Q: The target is a universal stress protein from an Anaerolineales bacterium: MDKTITLYHHILVPLDGSDLAETALATAFQLAEGTGSQVTLLRVVEPLPVTIQPASYHKLTEMAEREAVEYVEALREKLPETAVTTEVKLLRGDAAETILYYADLNDVDLIVMTSHGRSGISRWYHGSVTESVLRGATCATLVLRQQPVTVPEPVLAA

The starting design is a 63-residue minibinder: HNFRGILVQRKKLKTPSGEEVEVVHEFDITNPEATKRVELPDGSYAEFVWKDGMVTATVYPPQ

Predicted starting complex, target first:
């Protein structure tokens, strides 16, 4: 009979610094614990808009990268105590392209991300980054959507 | 705690005849267990199973 193969060994969680993107972490760690997979948390810093004056571009870029470094350092300190091998990476570039490039280069076989953010900060989770990742990924992608808060728990499903 | 999630599975398979085929399918991960069957061009089929946080695949020979 044919071999049954576990499909996830390296899970990637893209982050943009928002609380919404971080909601994917719990699911990613839960999956990793069940399979012995490693988890990479990837913070991507996007280039500034083309409308930024060239003279200011360098300073604003340095500020954004410094803020991202601080985010990553804070994230490392608050990671859960777990046996799951976890790495935190910081890259610069277009969000979807950088996520896809990293996943391909590093043999990522599952991308876990949350698809809906209503904050003005997390605009690459408004569907366009998620759609681009889904379209371009050669690995599995888990897209989480937070359910509306209308009923805390289903009466029948408990 | 109550996330609705869609797992989009993309997998390249090689049929017993050697043909490479890309399979795309979806699981709703709120289901604790699910199975998808995909027939391949040479009469074989692949069975994908979502269970316990994992996706596994088994290829069965042609009938």
């Amino acid at each position: 009979m044919d071999k049954t193969i576990t499909l996830y060994h390296h899970i990637l969680v893209p982050l943009d610094g928002s609380d919404l993107a971080e909601t994917a972490l719990a699911t990613a760690f839960q999956l990793a614990e069940g399979t012995g997979s490693q988890v990479t948390l990837l913070r991507v810093v996007e280039p500034l808009p083309v409308t930024i004056q060239p003279a200011s571009y360098h300073k604003l870029t340095e500020m954004a990268e410094r803020e991202a470094v601080e985010y990553v350092e804070a994230l490392r300190e608050k990671l859960p105590e777990t046996a799951v091998t976890t790495e935190v990476k910081l890259l610069r570039g277009d969000a979807a392209e950088t996520i896809l490039y990293y996943a391909d280069l590093n043999d990522v076989d599952l991308i876990v991300m949350t698809s809906h953010g209503r904050s003005g900060i997390s605009r690459w989770y408004h569907g366009s980054v998620t759609e681009s990742v889904l379209r371009g990924a050669t690995c599995a992608t888990l897209v989480l959507r937070q359910q509306p808060v209308t009923v805390p728990e289903p009466v029948l499903a408990a | 705690h109550n996330f609705r999630g869609i797992l989009v599975q993309r997998k390249k398979l090689k049929t017993p005849s050697g043909e490479e085929v890309e399979v795309v399918h979806e699981f709703d991960i709120t289901n604790p267990e699910a199975t998808k069957r995909v027939e391949l061009p040479d009469g074989s089929y692949a069975e994908f199973v979502w269970k316990d946080g994992m996706v596994t695949a088994t290829v069965y020979p042609p009938q």

Where do they meet?

A: Binder strand 1 pairs with the target strand running from Thr141 to Arg145, while binder strand 5 lies along the target's N-terminal segment. Target Tyr8, Leu31, Leu134 and Leu142 offer surfaces for side-chain packing. All structures here are computed, and every binding outcome is a prediction rather than a measurement.

Q: Call the best design so far the template, with each candidate made by editing it. What does binder Val55 to Leu do?

A: It is predicted to bind worse. Val55, on strand 5, makes a backbone hydrogen bond with target Leu7 and rests against that residue and Tyr8. The candidate has no reliable placement, perhaps because leucine is longer and less suited to a strand.

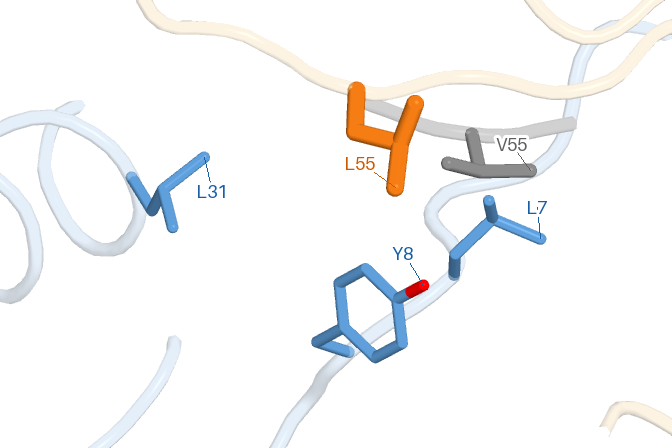
Val55 to Leu near target Leu7, Tyr8 and Leu31, with the old side chain gray, the new one orange and target residues blue. Here and below, any dashes link polar atoms that lie close in one sampled model; only those that persist from model to model count as bonds in the text.

Q: And Arg10 to Tyr, on strand 1?

A: That is expected to hurt. Arginine hydrogen-bonds to the backbone of target Leu134 and Ala137 and leans on Thr138. Tyrosine probably cannot reproduce those bonds, and the binder's position becomes uncertain.

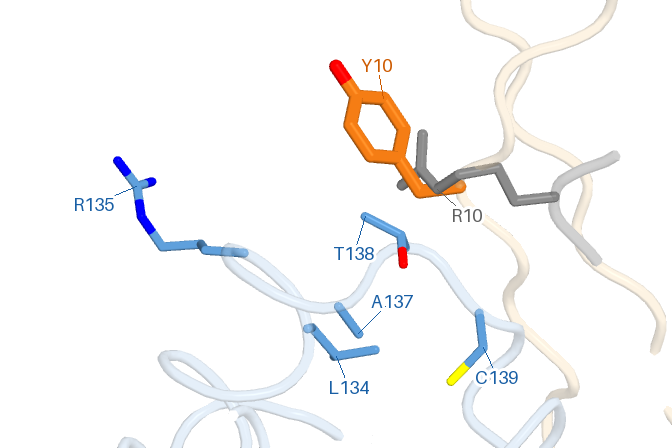
Arg10 to Tyr beside target Leu134, Ala137 and Thr138.

Q: What about Thr58 to Asn, on strand 5?

A: Predicted binding is about the same, so the template stays. A hydrogen bond to target Thr4 gives way to packing against Met1 and Lys3, while binder Val55 loses its packing against target Leu7. The gains and losses may cancel.

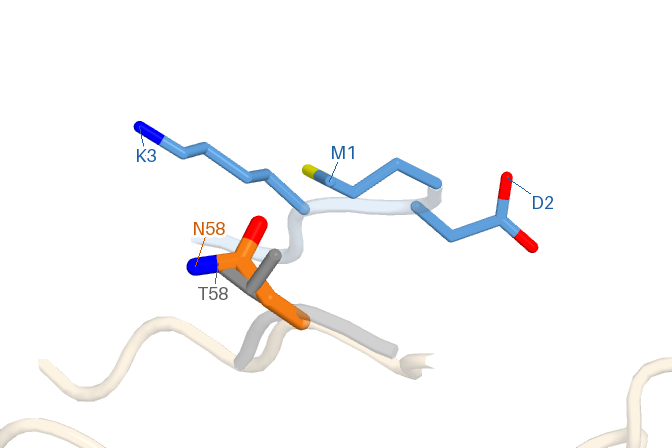
Thr58 to Asn near target Met1, Asp2 and Lys3, with the old binder overlaid on the new pose.

Q: Suppose Gln9 to Pro, Ile29 to Leu and Gly53 to Trp come together?

A: The candidate is predicted to bind worse. In the template, Gln9 hydrogen-bonds to target Tyr8, while in the loops Ile29 meets target Leu142 and Gly53 grazes target Leu31. No dependable complex emerges afterward. Proline could disturb strand 1, but no edit can be blamed individually.

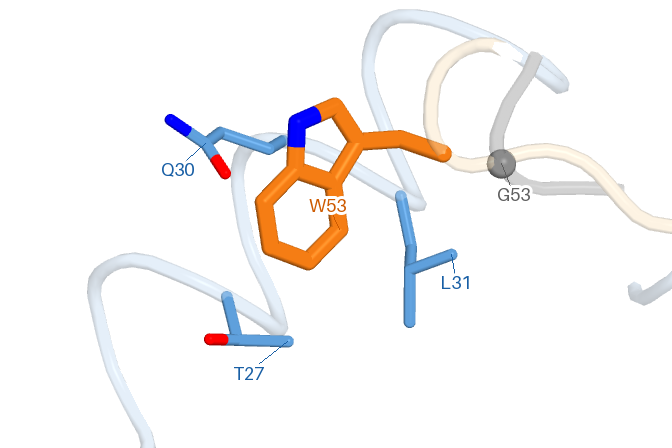
Gly53 to Trp with target Thr27, Gln30 and Leu31.

Q: How does Gly53 to Lys fare?

A: It is expected to help, and this candidate becomes the template. Where glycine hardly reached target Leu31, lysine lies against Gln30, suggesting that a longer side chain bridges the gap to that helix. Binder Leu7 also gains contact with target Tyr8.

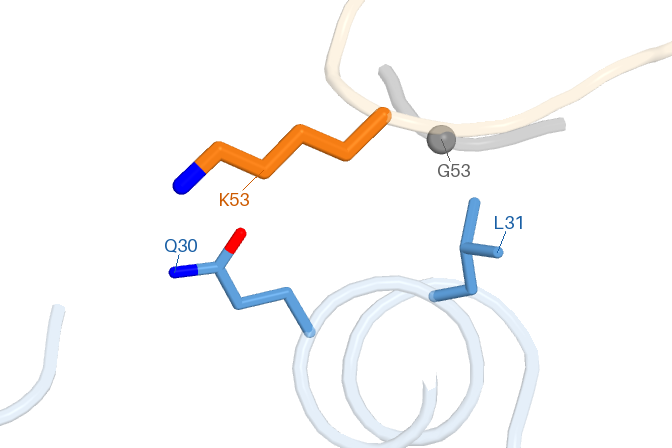
Gly53 to Lys beside target Gln30 and Leu31.

Q: What happens with binder Leu7 to Asn?

A: Predicted binding is far worse. This strand 1 leucine sits against target Tyr8 and Leu142, and with asparagine the binder cannot be placed reliably. A polar amide is probably a poor match for that hydrophobic patch.

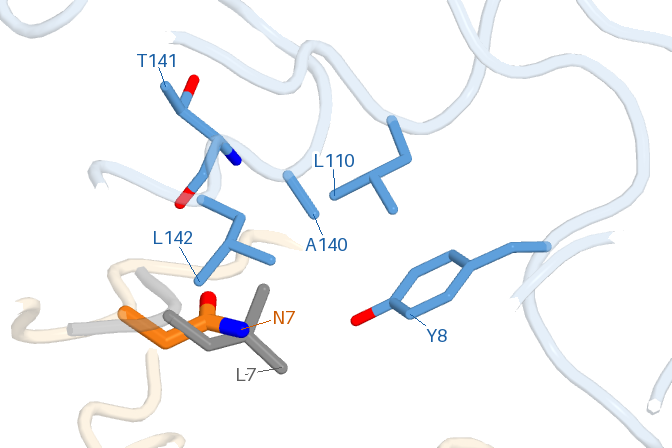
Leu7 to Asn, overlaid on the earlier pose, near target Tyr8, Leu110 and Leu142.

Q: And Gln9 to Met, further along that strand?

A: It is expected to hurt badly. Glutamine both hydrogen-bonds to target Tyr8 and packs against it. Methionine has similar reach but lacks the amide, which may matter in this template, though the modelled complex is too uncertain to show why.

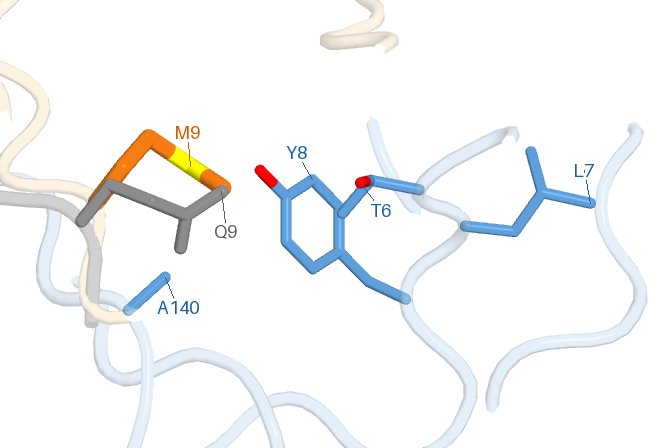
Gln9 to Met near target Tyr8 and Ala140.

Q: What does Phe3 to Arg do?

A: It leaves predicted binding essentially level and is not kept. Phenylalanine, early in strand 1, contacts target Thr23, Leu144, Arg145 and Gln146. Arginine hydrogen-bonds to target Thr23 and the Arg145 backbone and lies against Leu144 and Gln147, while binder Arg4 gains packing with target Arg145. Polar contacts apparently make up for the ring.

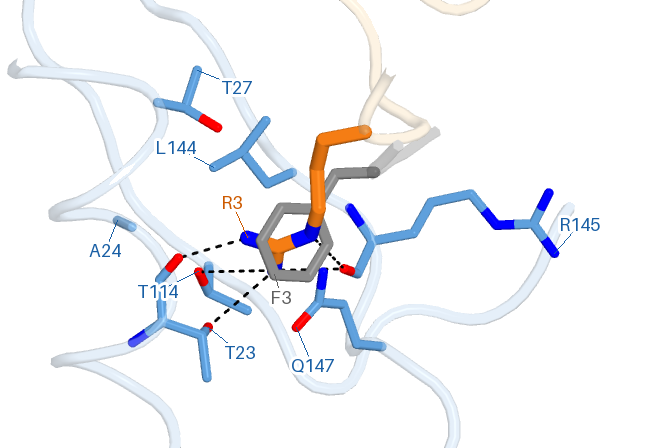
Phe3 to Arg among target Thr23, Leu144, Arg145 and Gln147.

Q: How about Gln9 to Val?

A: This candidate is predicted to bind far worse. No trustworthy arrangement replaces the one in which glutamine bonds to target Tyr8. Valine generally suits strands, so the cause may lie in side-chain fit.

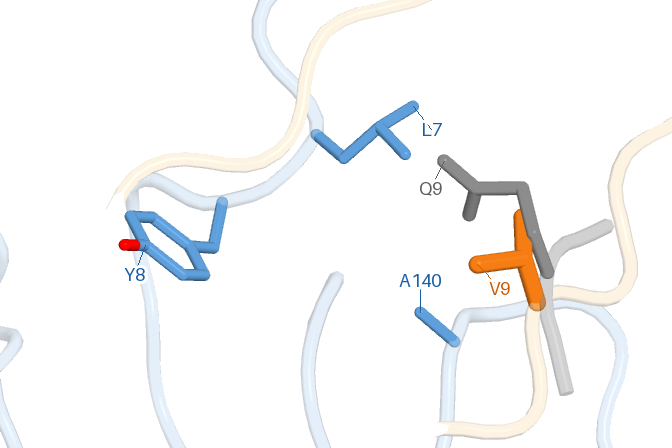
Gln9 to Val beside target Leu7, Tyr8 and Ala140.

Q: What of Lys11 to Leu, Lys53 to Arg and Tyr60 to Phe together?

A: The combination is expected to hurt. Beforehand, Lys11 on strand 1 touches target Leu7, Lys53 meets target Gln30, and Tyr60 on strand 5 skims target Met1 and Asp2. Afterward the placement is unclear, and the edits' effects cannot be separated.

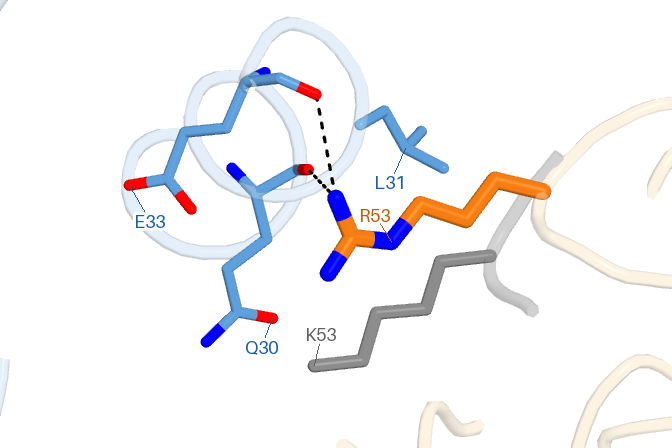
Lys53 to Arg near target Gln30, Leu31 and Glu33.

Q: And Val8 to Pro?

A: Binding is predicted to be much worse. Valine rests on target Leu134 and makes a backbone hydrogen bond with Thr141. Proline has no backbone amide hydrogen and likely breaks the strand pairing, which would explain why no convincing complex appears.

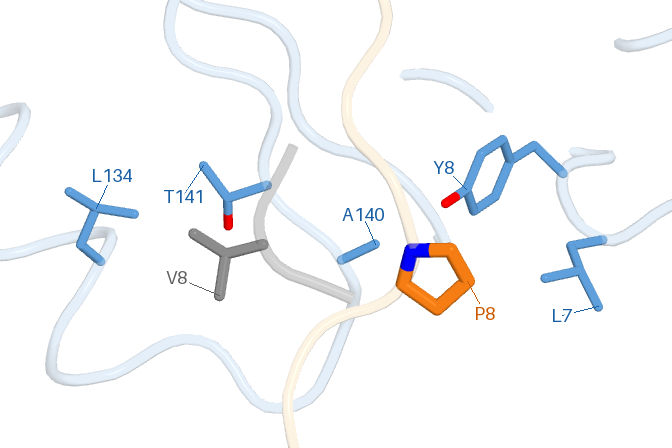
Val8 to Pro, overlaid on the earlier pose, near target Leu134 and Thr141.

Q: What follows from Lys14 to Arg, Pro32 to Lys and Met54 to Lys?

A: Together they are expected to help, and all three enter the template. Position 54, on strand 5, moves from touching target Gly34 to lying against Ile5 and Leu7. Positions 14, on strand 1, and 32, in a loop, make no lasting target contact before or after. Binder Phe3 gains target Thr114, while binder Leu7 loses target Tyr8. The packing at 54 is a plausible contributor, but it is not isolated.

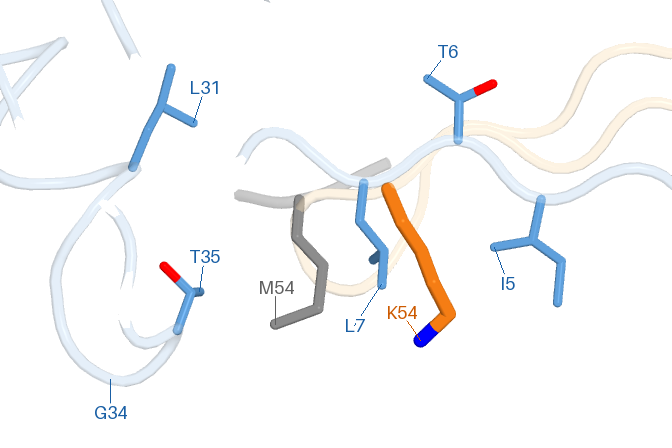
Met54 to Lys with target Ile5, Leu7 and Gly34.

Q: How do binder Leu7 to Met, Lys11 to Ala and Lys53 to Ala fare together?

A: They are expected to hurt greatly. In this template, Leu7 contacts target Leu142, Lys11 hydrogen-bonds to target Thr6, and Lys53 bonds to the backbone of target Gln30 and Glu33 while resting on Leu31. Alanines cannot make those side-chain bonds, and methionine changes the packing shape. Any of these could explain the candidate's uncertain placement.

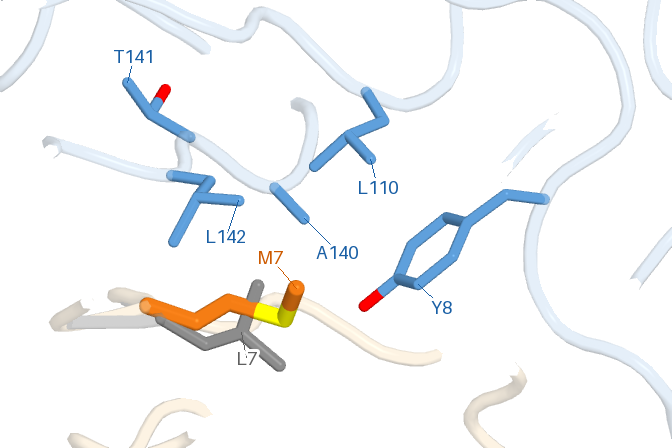
Leu7 to Met near target Tyr8, Leu110 and Leu142.

Q: What about Asn2 to His?

A: No real change is predicted, so Asn2 stays. Either loop residue touches target Gln147 and makes a backbone hydrogen bond with it, an interaction that probably depends little on the side chain.

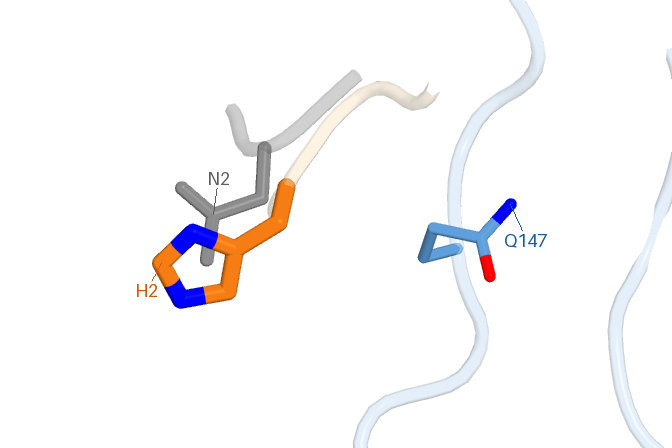
Asn2 to His beside target Gln147.

Q: And Gly5 to Leu, on strand 1?

A: The candidate is predicted to bind better and becomes the template. Glycine only brushes target Leu142, Val143 and Leu144, whereas leucine nestles against both target leucines. It likely covers hydrophobic surface that glycine left open.

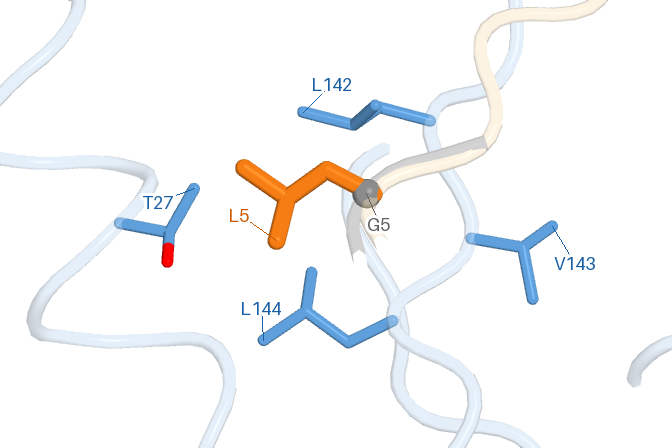
Gly5 to Leu with target Leu142, Val143 and Leu144.

Q: What does Arg14 to Glu do?

A: It is expected to make little difference and is not carried forward. Arginine only grazes target Asp2, and glutamate has no persistent contact, so the position seems too peripheral for its charge to matter.

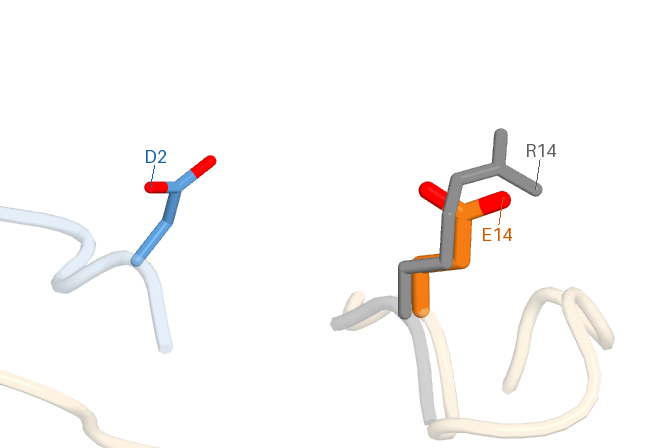
Arg14 to Glu near target Asp2.

Q: Suppose strand 1 takes Arg4 to Glu, Leu5 to His and Gln9 to Leu?

A: Predicted binding holds about steady, and the template is unchanged. Glu4 keeps the backbone bond with target Arg145 and replaces a close pairing of like charges with a salt bridge. His5 retains packing with target Leu144 but loses Leu142. Leu9 gives up the hydrogen bond to target Tyr8 and barely reaches it or Ala140. The salt bridge may offset these losses, and Gln9 is evidently replaceable in this combination.

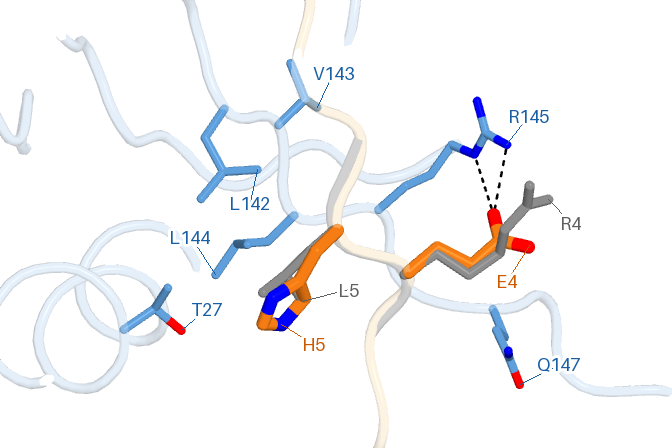
Arg4 to Glu and Leu5 to His near target Leu142, Leu144 and Arg145.

Q: And Lys54 to Gln?

A: The prediction is about the same, so lysine remains. Both side chains lie against target Ile5 and Leu7, suggesting that a positive charge is unnecessary here.

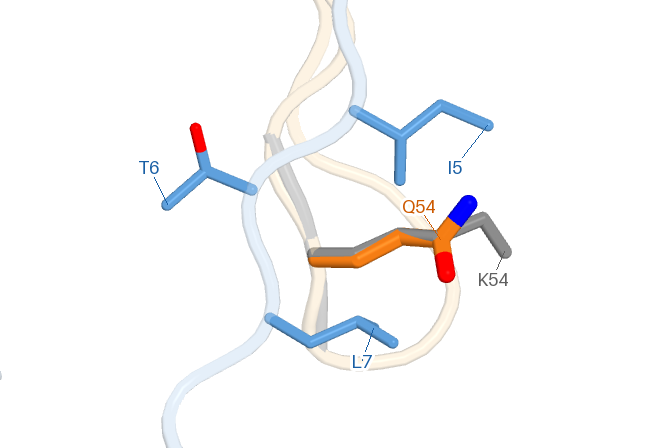
Lys54 to Gln beside target Ile5, Thr6 and Leu7.

Q: Which design comes out best overall?

A: The template carrying Gly5 to Leu, Lys14 to Arg, Pro32 to Lys, Gly53 to Lys and Met54 to Lys, which is predicted to bind far better than the start, with a confidently modelled interface. Its sequence is: HNFRLILVQRKKLRTPSGEEVEVVHEFDITNKEATKRVELPDGSYAEFVWKDKKVTATVYPPQ

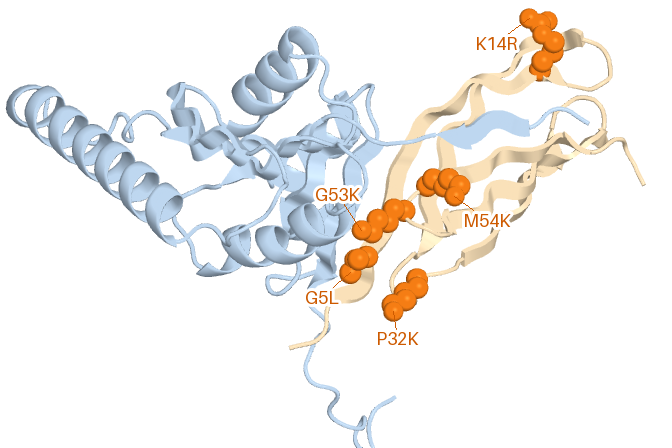
The whole final complex, with the target pale blue, the binder pale orange and side chains that differ from the start as orange spheres.

Q: What does this target want from a binder?

A: The predictions favor backbone pairing along two stretches. Binder residues 2, 4, 6 and 8 pair with target Gln147, Arg145, Val143 and Thr141, while binder residues 55, 57 and 59 pair with target Thr6, Thr4 and Asp2.

On that framework, they favor leucines at binder positions 5 and 7 over the hydrophobic patch around target Leu142, and valines at binder positions 8 and 55. The preferred polar residues are Gln9 facing target Tyr8, Arg10 reaching the target backbone at Ala137, and Lys53 reaching the target helix at Gln30. Binder position 54 accepts lysine or glutamine, position 3 accepts phenylalanine or arginine, and positions 2, 14 and 58 tolerate the alternatives tried.

The predictions argue against proline within the paired part of strand 1, asparagine at 7, tyrosine at 10 and leucine at 55. They also disfavor methionine or valine as a lone edit at 9, where leucine appears tolerated alongside other edits that include a new salt bridge to target Arg145.